The target is the LPP20 lipoprotein of a Betaproteobacteria bacterium, or possibly one domain of it. Its site spans helices, strands and loops, mixing hydrophobic side chains with charged ones.

Target sequence: MTLNRTHIASAAVALALVACSSPKPGTPEFVQKKEEEQQKAVVKTVEQSLSVTPDWYKKNPVDPNALYAKATEASTNRQMAVDRAMHLARKELAQQLGARVSATIRDFATDSDKSNDDFQTQIKAVGESVALDVNLAGYVRENDEVVAEGGKYRAFVMLRYPIGEINKVIASQVKKNAALEKKVEASEAWKQLEKEIEAAKKK

Starting binder, a nanobody: QVQLVESGGGLVQAGGSLRLSCAASGSIFSSDIMGWYRQAPGKQRELVAAILSASSIGYADSVKGRFTLSRDNAKNTVYLQMNSLKPEDTAVYYCNVWQDGQYWGQGTQVTVSS

All structures and outcomes here come from a model's predictions, and none from an experiment. Numbering runs sequentially along each chain, not by an antibody scheme.

Initially, binder D32 in CDR1 forms a salt bridge with target K70. In CDR2, S55 and S56 hydrogen-bond to target E73 and R154, respectively, while W98 in CDR3 rests on target V46 and L50. Each design makes swaps in the best binder so far, called the reference.

Should the design with F29->Y, D32->R and D100->E bind worse than the starting nanobody?

Prediction: Yes, worse. No reliable pose emerges. Binder D32 pairs with target K70 in the reference, so a positive arginine there may be repelled, though the other swaps could contribute.

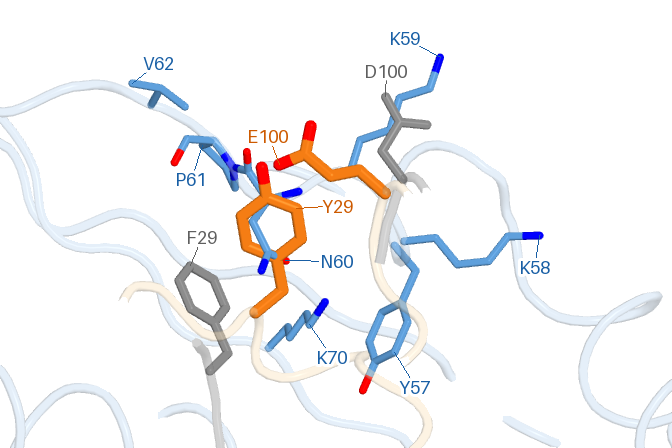
F29->Y and D100->E laid onto the earlier pose near target K58, N60 and K70, with old side chains gray, new ones orange and target residues blue. Only one of the repeated predictions is pictured each time, with dashes for its possible hydrogen bonds; the text counts only contacts that most of the models share.

Do A54->E and D100->Q weaken binding?

Prediction: No, they should strengthen it, and this design becomes the reference. Binder position 54 has no steady contact either way. In CDR3, Q100 lies against target K59, which aspartate only grazed. Binder S31 also gains a backbone hydrogen bond to target Y57, and binder I33 meets target T53, suggesting a closer fit.

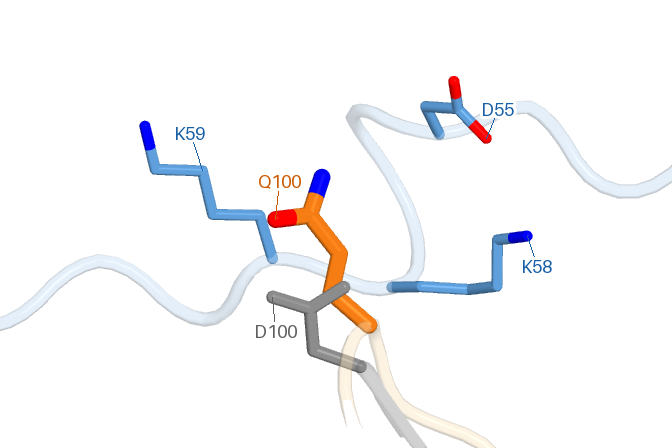
D100->Q beside target D55, K58 and K59.

Is there any binding benefit from F29->Y, S53->T and Y59->N?

Prediction: None, they are a predicted liability. Binder Y29 trades target P61 and K70 for Q96, and binder Q100 loses target K59. These losses may outweigh the closer fit of binder T53 against target T72.

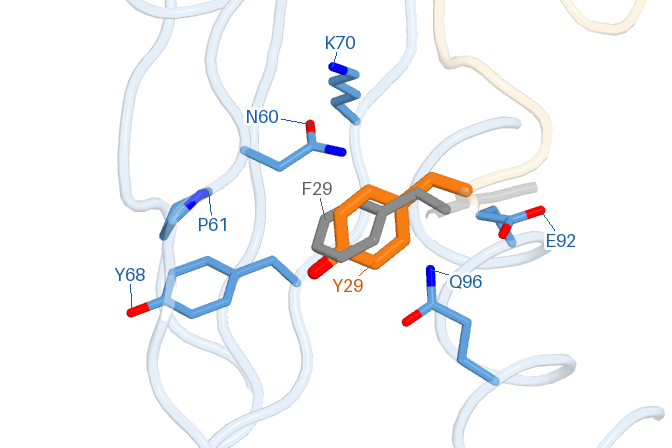
F29->Y among target N60, Y68, K70 and Q96.

Is the design with F29->S, W98->F and Q99->M a stronger binder?

Prediction: Yes, it is modelled as far stronger, and all three swaps carry forward. Binder F98 keeps tryptophan's contacts with target L50 and K58 and adds T53, so the smaller ring may sit better. Binder M99 lies along target K58, whose hydrocarbon stem suits a nonpolar neighbor. Binder S29, meanwhile, gives up most of phenylalanine's contacts.

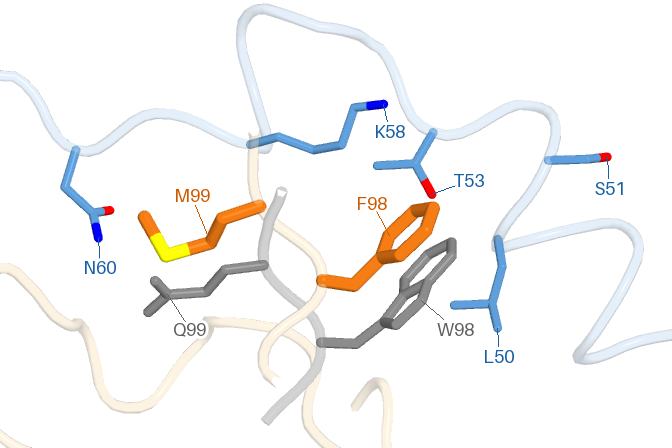
W98->F and Q99->M near target L50, T53 and K58.

Is binding impaired by S56->R and Q100->Y?

Prediction: Yes, severe impairment is expected, and the binder cannot be placed with confidence. Replacing the serine that bonds to target R154 with arginine could bring like charges together, though the bulky tyrosine may also matter.

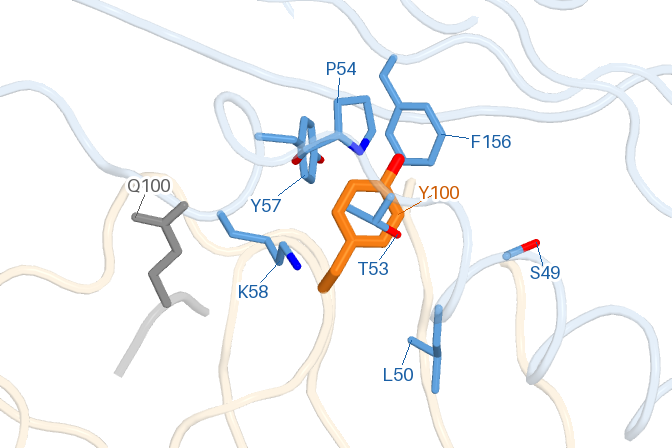
Q100->Y laid onto the earlier pose, with target T53, Y57 and K58.

Is the design with S29->F, M99->Q and Q100->D predicted to be the better binder?

Prediction: No, predicted comparable, so the reference stays. Binder F29 regains contact with target N60, Y68 and K70, and binder D100 forms a salt bridge with target K59. These gains may be offset as D100 approaches the target's negative D55 and binder Q99 only brushes target K58.

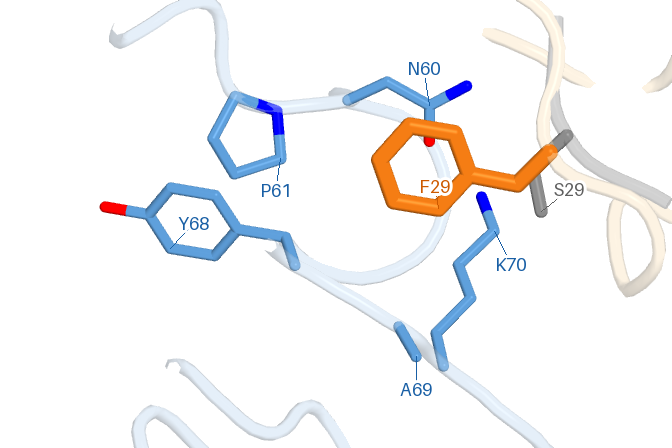
S29->F beside target N60, Y68, A69 and K70.

Should S31->N, M99->L and Q100->E make binding worse?

Prediction: No, better binding is expected, making this the new reference. Binder N31 keeps serine's hydrogen bonds to target Y57 and K70 and also reaches A71. Binder L99 covers both target K58 and K59, while binder E100 retains the backbone bond to K58. The added packing plausibly outweighs contacts lost at binder positions 52 and 100.

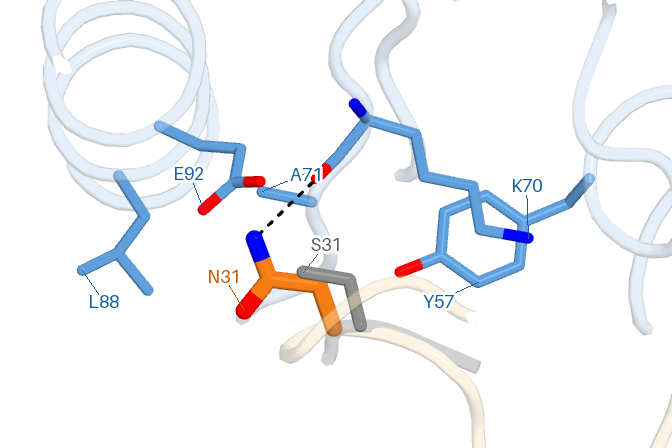
S31->N near target Y57, K70 and A71.

Do the CDR2 swaps A50->L, L52->N and Y59->W weaken binding?

Prediction: Yes, greatly in the model, which finds no dependable pose. Binder A50 and Y59 only skim target L50 and V43, respectively, but that need not mean room for larger groups. Asparagine may also forfeit leucine's packing against target R154.

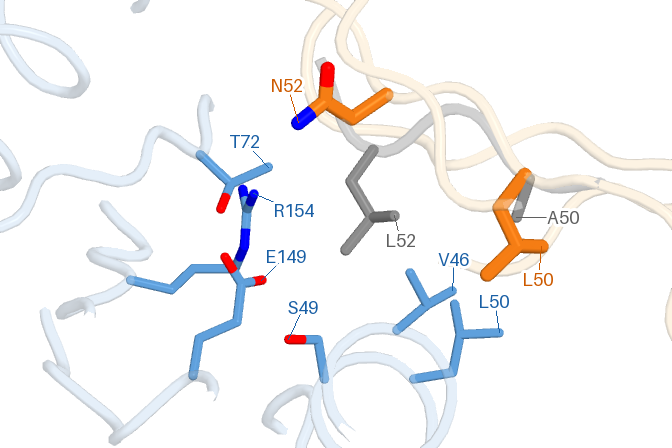
L52->N and A50->L laid onto the earlier pose near target V46, L50 and R154.

Does binding gain anything from D32->I and I33->V?

Prediction: Nothing, the predicted loss is large and the pose uncertain. Isoleucine cannot make aspartate's polar bonds to target N60 and K70, and the shorter valine may fall short of target Y57. Either could be responsible.

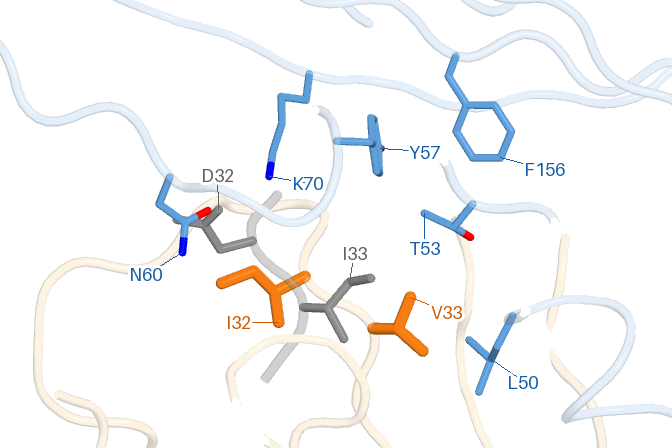
I33->V and D32->I near target Y57, N60 and K70.

Do S53->R and F98->Y give a stronger binder?

Prediction: No, it is modelled as much weaker. Binder R53 makes new hydrogen bonds but loses serine's bond to target E73 and approaches the target's positive R154. Binder Y98 leaves target T53 and K58. The pose shifts and CDR1 loses contacts with target Y57, so new bonds apparently need not repay a disturbed fit.

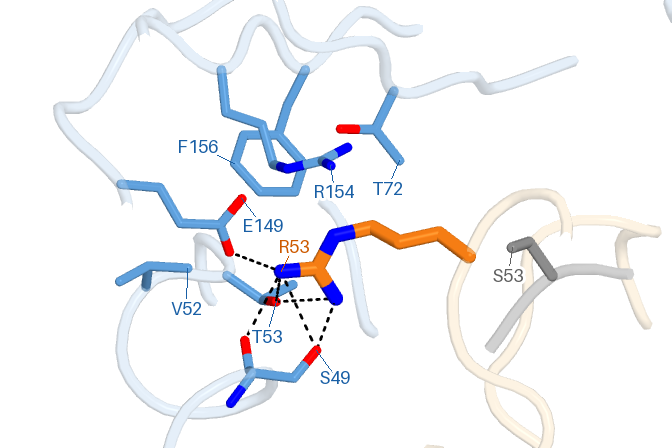
S53->R among target S49, T53, R154 and F156.

Is binding impaired by S55->A, S56->A and L99->D?

Prediction: Yes, the computed impairment is severe, with no trustworthy pose. Alanines lack the hydroxyls that bond to target E73 and R154. Aspartate might seem suited to target K58 and K59, but it sacrifices leucine's nonpolar surface.

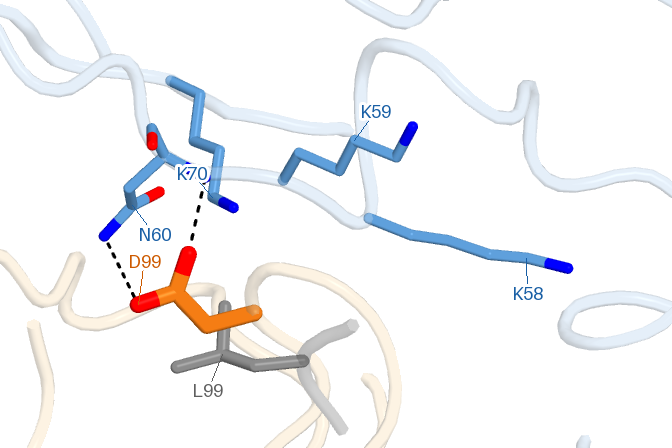
L99->D near target K58, K59 and N60.

Are S53->V and E100->N predicted to make the better binder?

Prediction: No, predicted far worse. Binder N100 gains a hydrogen bond to the backbone of target D55, but binder V53 cannot replace serine's bond to target E73, and the pose moves. The missing hydroxyl is a plausible cause, though not an isolated one.

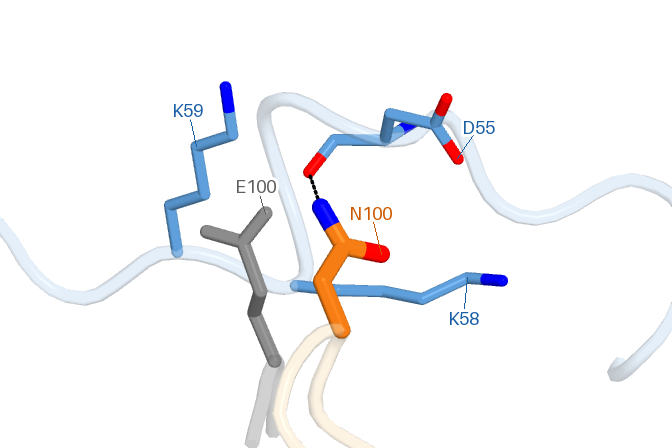
E100->N beside target D55, K58 and K59.

Should the design with F98->W, L99->Q and E100->D bind worse than the reference?

Prediction: Yes, far worse binding is expected with the starting CDR3 restored. Binder W98 misses target T53, and binder Q99 scarcely reaches target K58. Q99 and D100 were tolerated earlier beside F98, which casts suspicion on tryptophan, although that design also differed in CDR1.

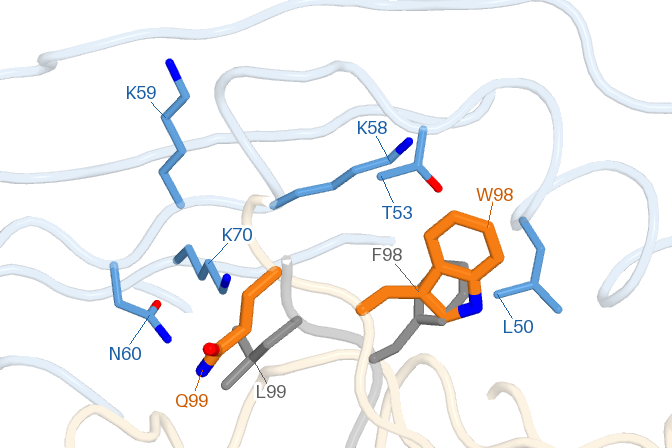
F98->W and L99->Q near target L50, T53, K58 and K59.

Do S27->D, D32->N and L52->N weaken binding?

Prediction: Yes, sharply in the model, leaving the pose unresolved. Binder S27 bonds to target N60 through its backbone, which aspartate could in principle retain. However, a neutral N32 cannot form the salt bridge with target K70, and N52 offers target R154 less nonpolar surface.

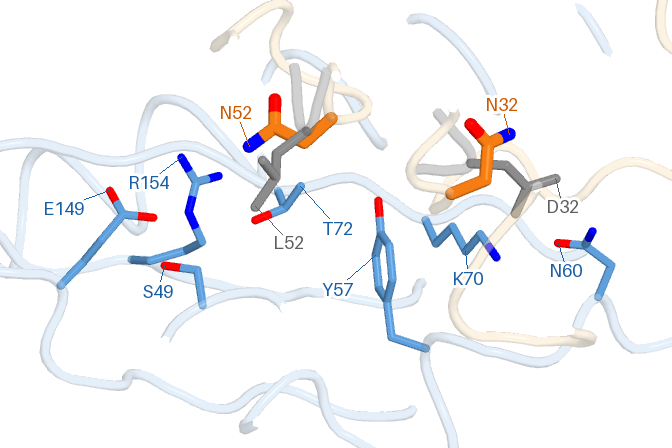
L52->N and D32->N laid onto the earlier pose near target N60, K70 and R154.

Is there any binding benefit from L52->I and S53->G?

Prediction: None, they carry a predicted cost. Binder I52 meets target S49 instead of R154, and glycine drops the bond to target E73. In the altered pose, binder E54 touches target L88 but also nears E73, where repulsion may hurt.

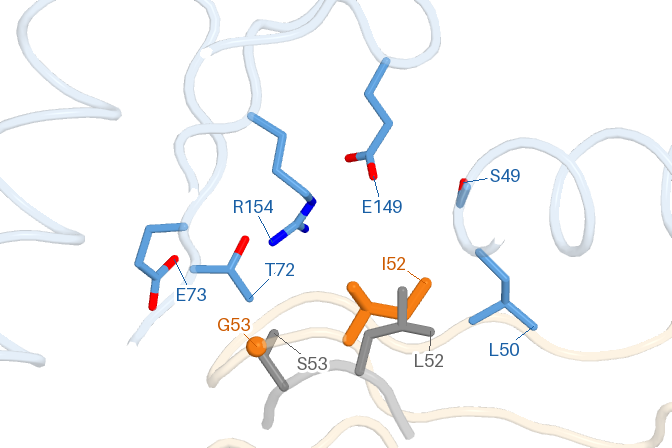
L52->I and S53->G near target S49, T72, E73 and R154.

Is the design with I28->A, S55->D and F98->K a stronger binder?

Prediction: No, it is expected to be weaker. Binder position 28 remains marginal. Binder D55 gains a salt bridge with target R84 but faces target E73 with a like charge. Binder K98 only grazes target L50 and K58, probably a poor substitute for the ring.

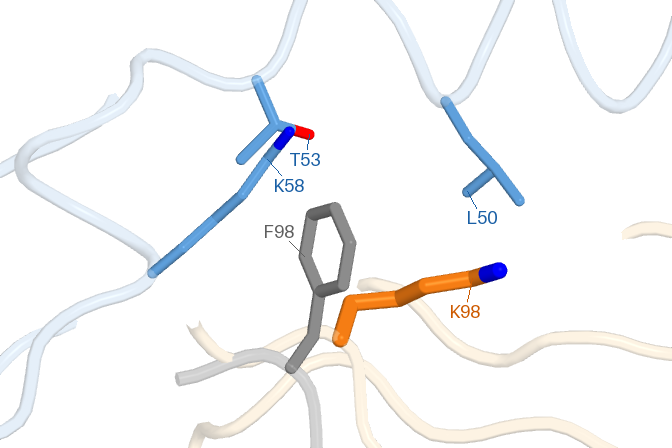
F98->K beside target L50, T53 and K58.

Is binding impaired by N31->Q, S55->G and Y59->W?

Prediction: Yes, heavy impairment is predicted, without a clear pose. The longer glutamine may not fit against target K70 and A71, glycine lacks the hydroxyl for target E73, and tryptophan adds bulk near target V43. The contacts cannot tell these explanations apart.

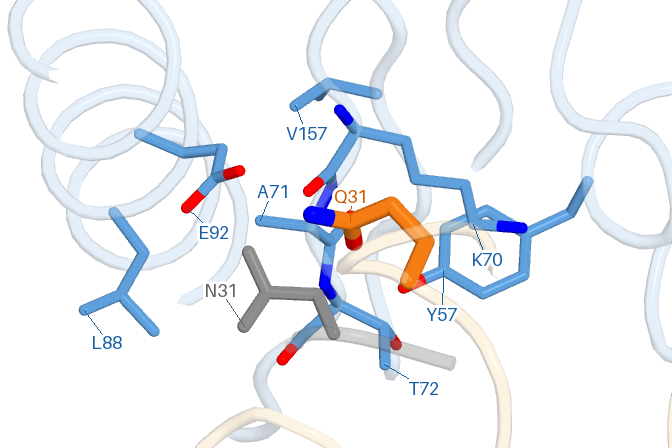
N31->Q laid onto the earlier pose near target Y57, K70 and A71.

The best design overall carries F29->S, S31->N, A54->E, W98->F, Q99->L and D100->E. It has a confidently modelled interface and is predicted to bind far better than the start.

Final sequence: QVQLVESGGGLVQAGGSLRLSCAASGSISSNDIMGWYRQAPGKQRELVAAILSESSIGYADSVKGRFTLSRDNAKNTVYLQMNSLKPEDTAVYYCNVFLEGQYWGQGTQVTVSS

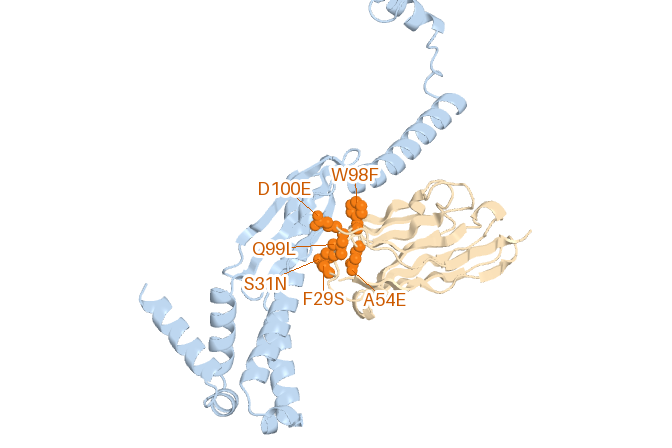
The final complex, with the target pale blue, the binder pale orange and side chains that differ from the start as orange spheres.

What does this target want from a binder? Since the swaps came in groups, each preference is an inference. In CDR1, the predictions favor a negative D32 facing target K70 and N60, a compact polar residue such as asparagine at 31, and I33 against target Y57. In CDR2, they favor serines at 53, 55 and 56 for hydrogen bonds to target E73 and R154, with leucine at 52 alongside that arginine. In CDR3, they favor phenylalanine at 98 over target L50, T53 and K58, and leucine or methionine at 99 along K58. Binder position 100 bonds through its backbone and accommodates glutamate or glutamine.

The predictions disfavor designs that remove the charge at binder position 32, strip or enlarge the CDR2 serines, bring like charges near target E73 or R154, or put a larger or more polar side chain in place of binder F98.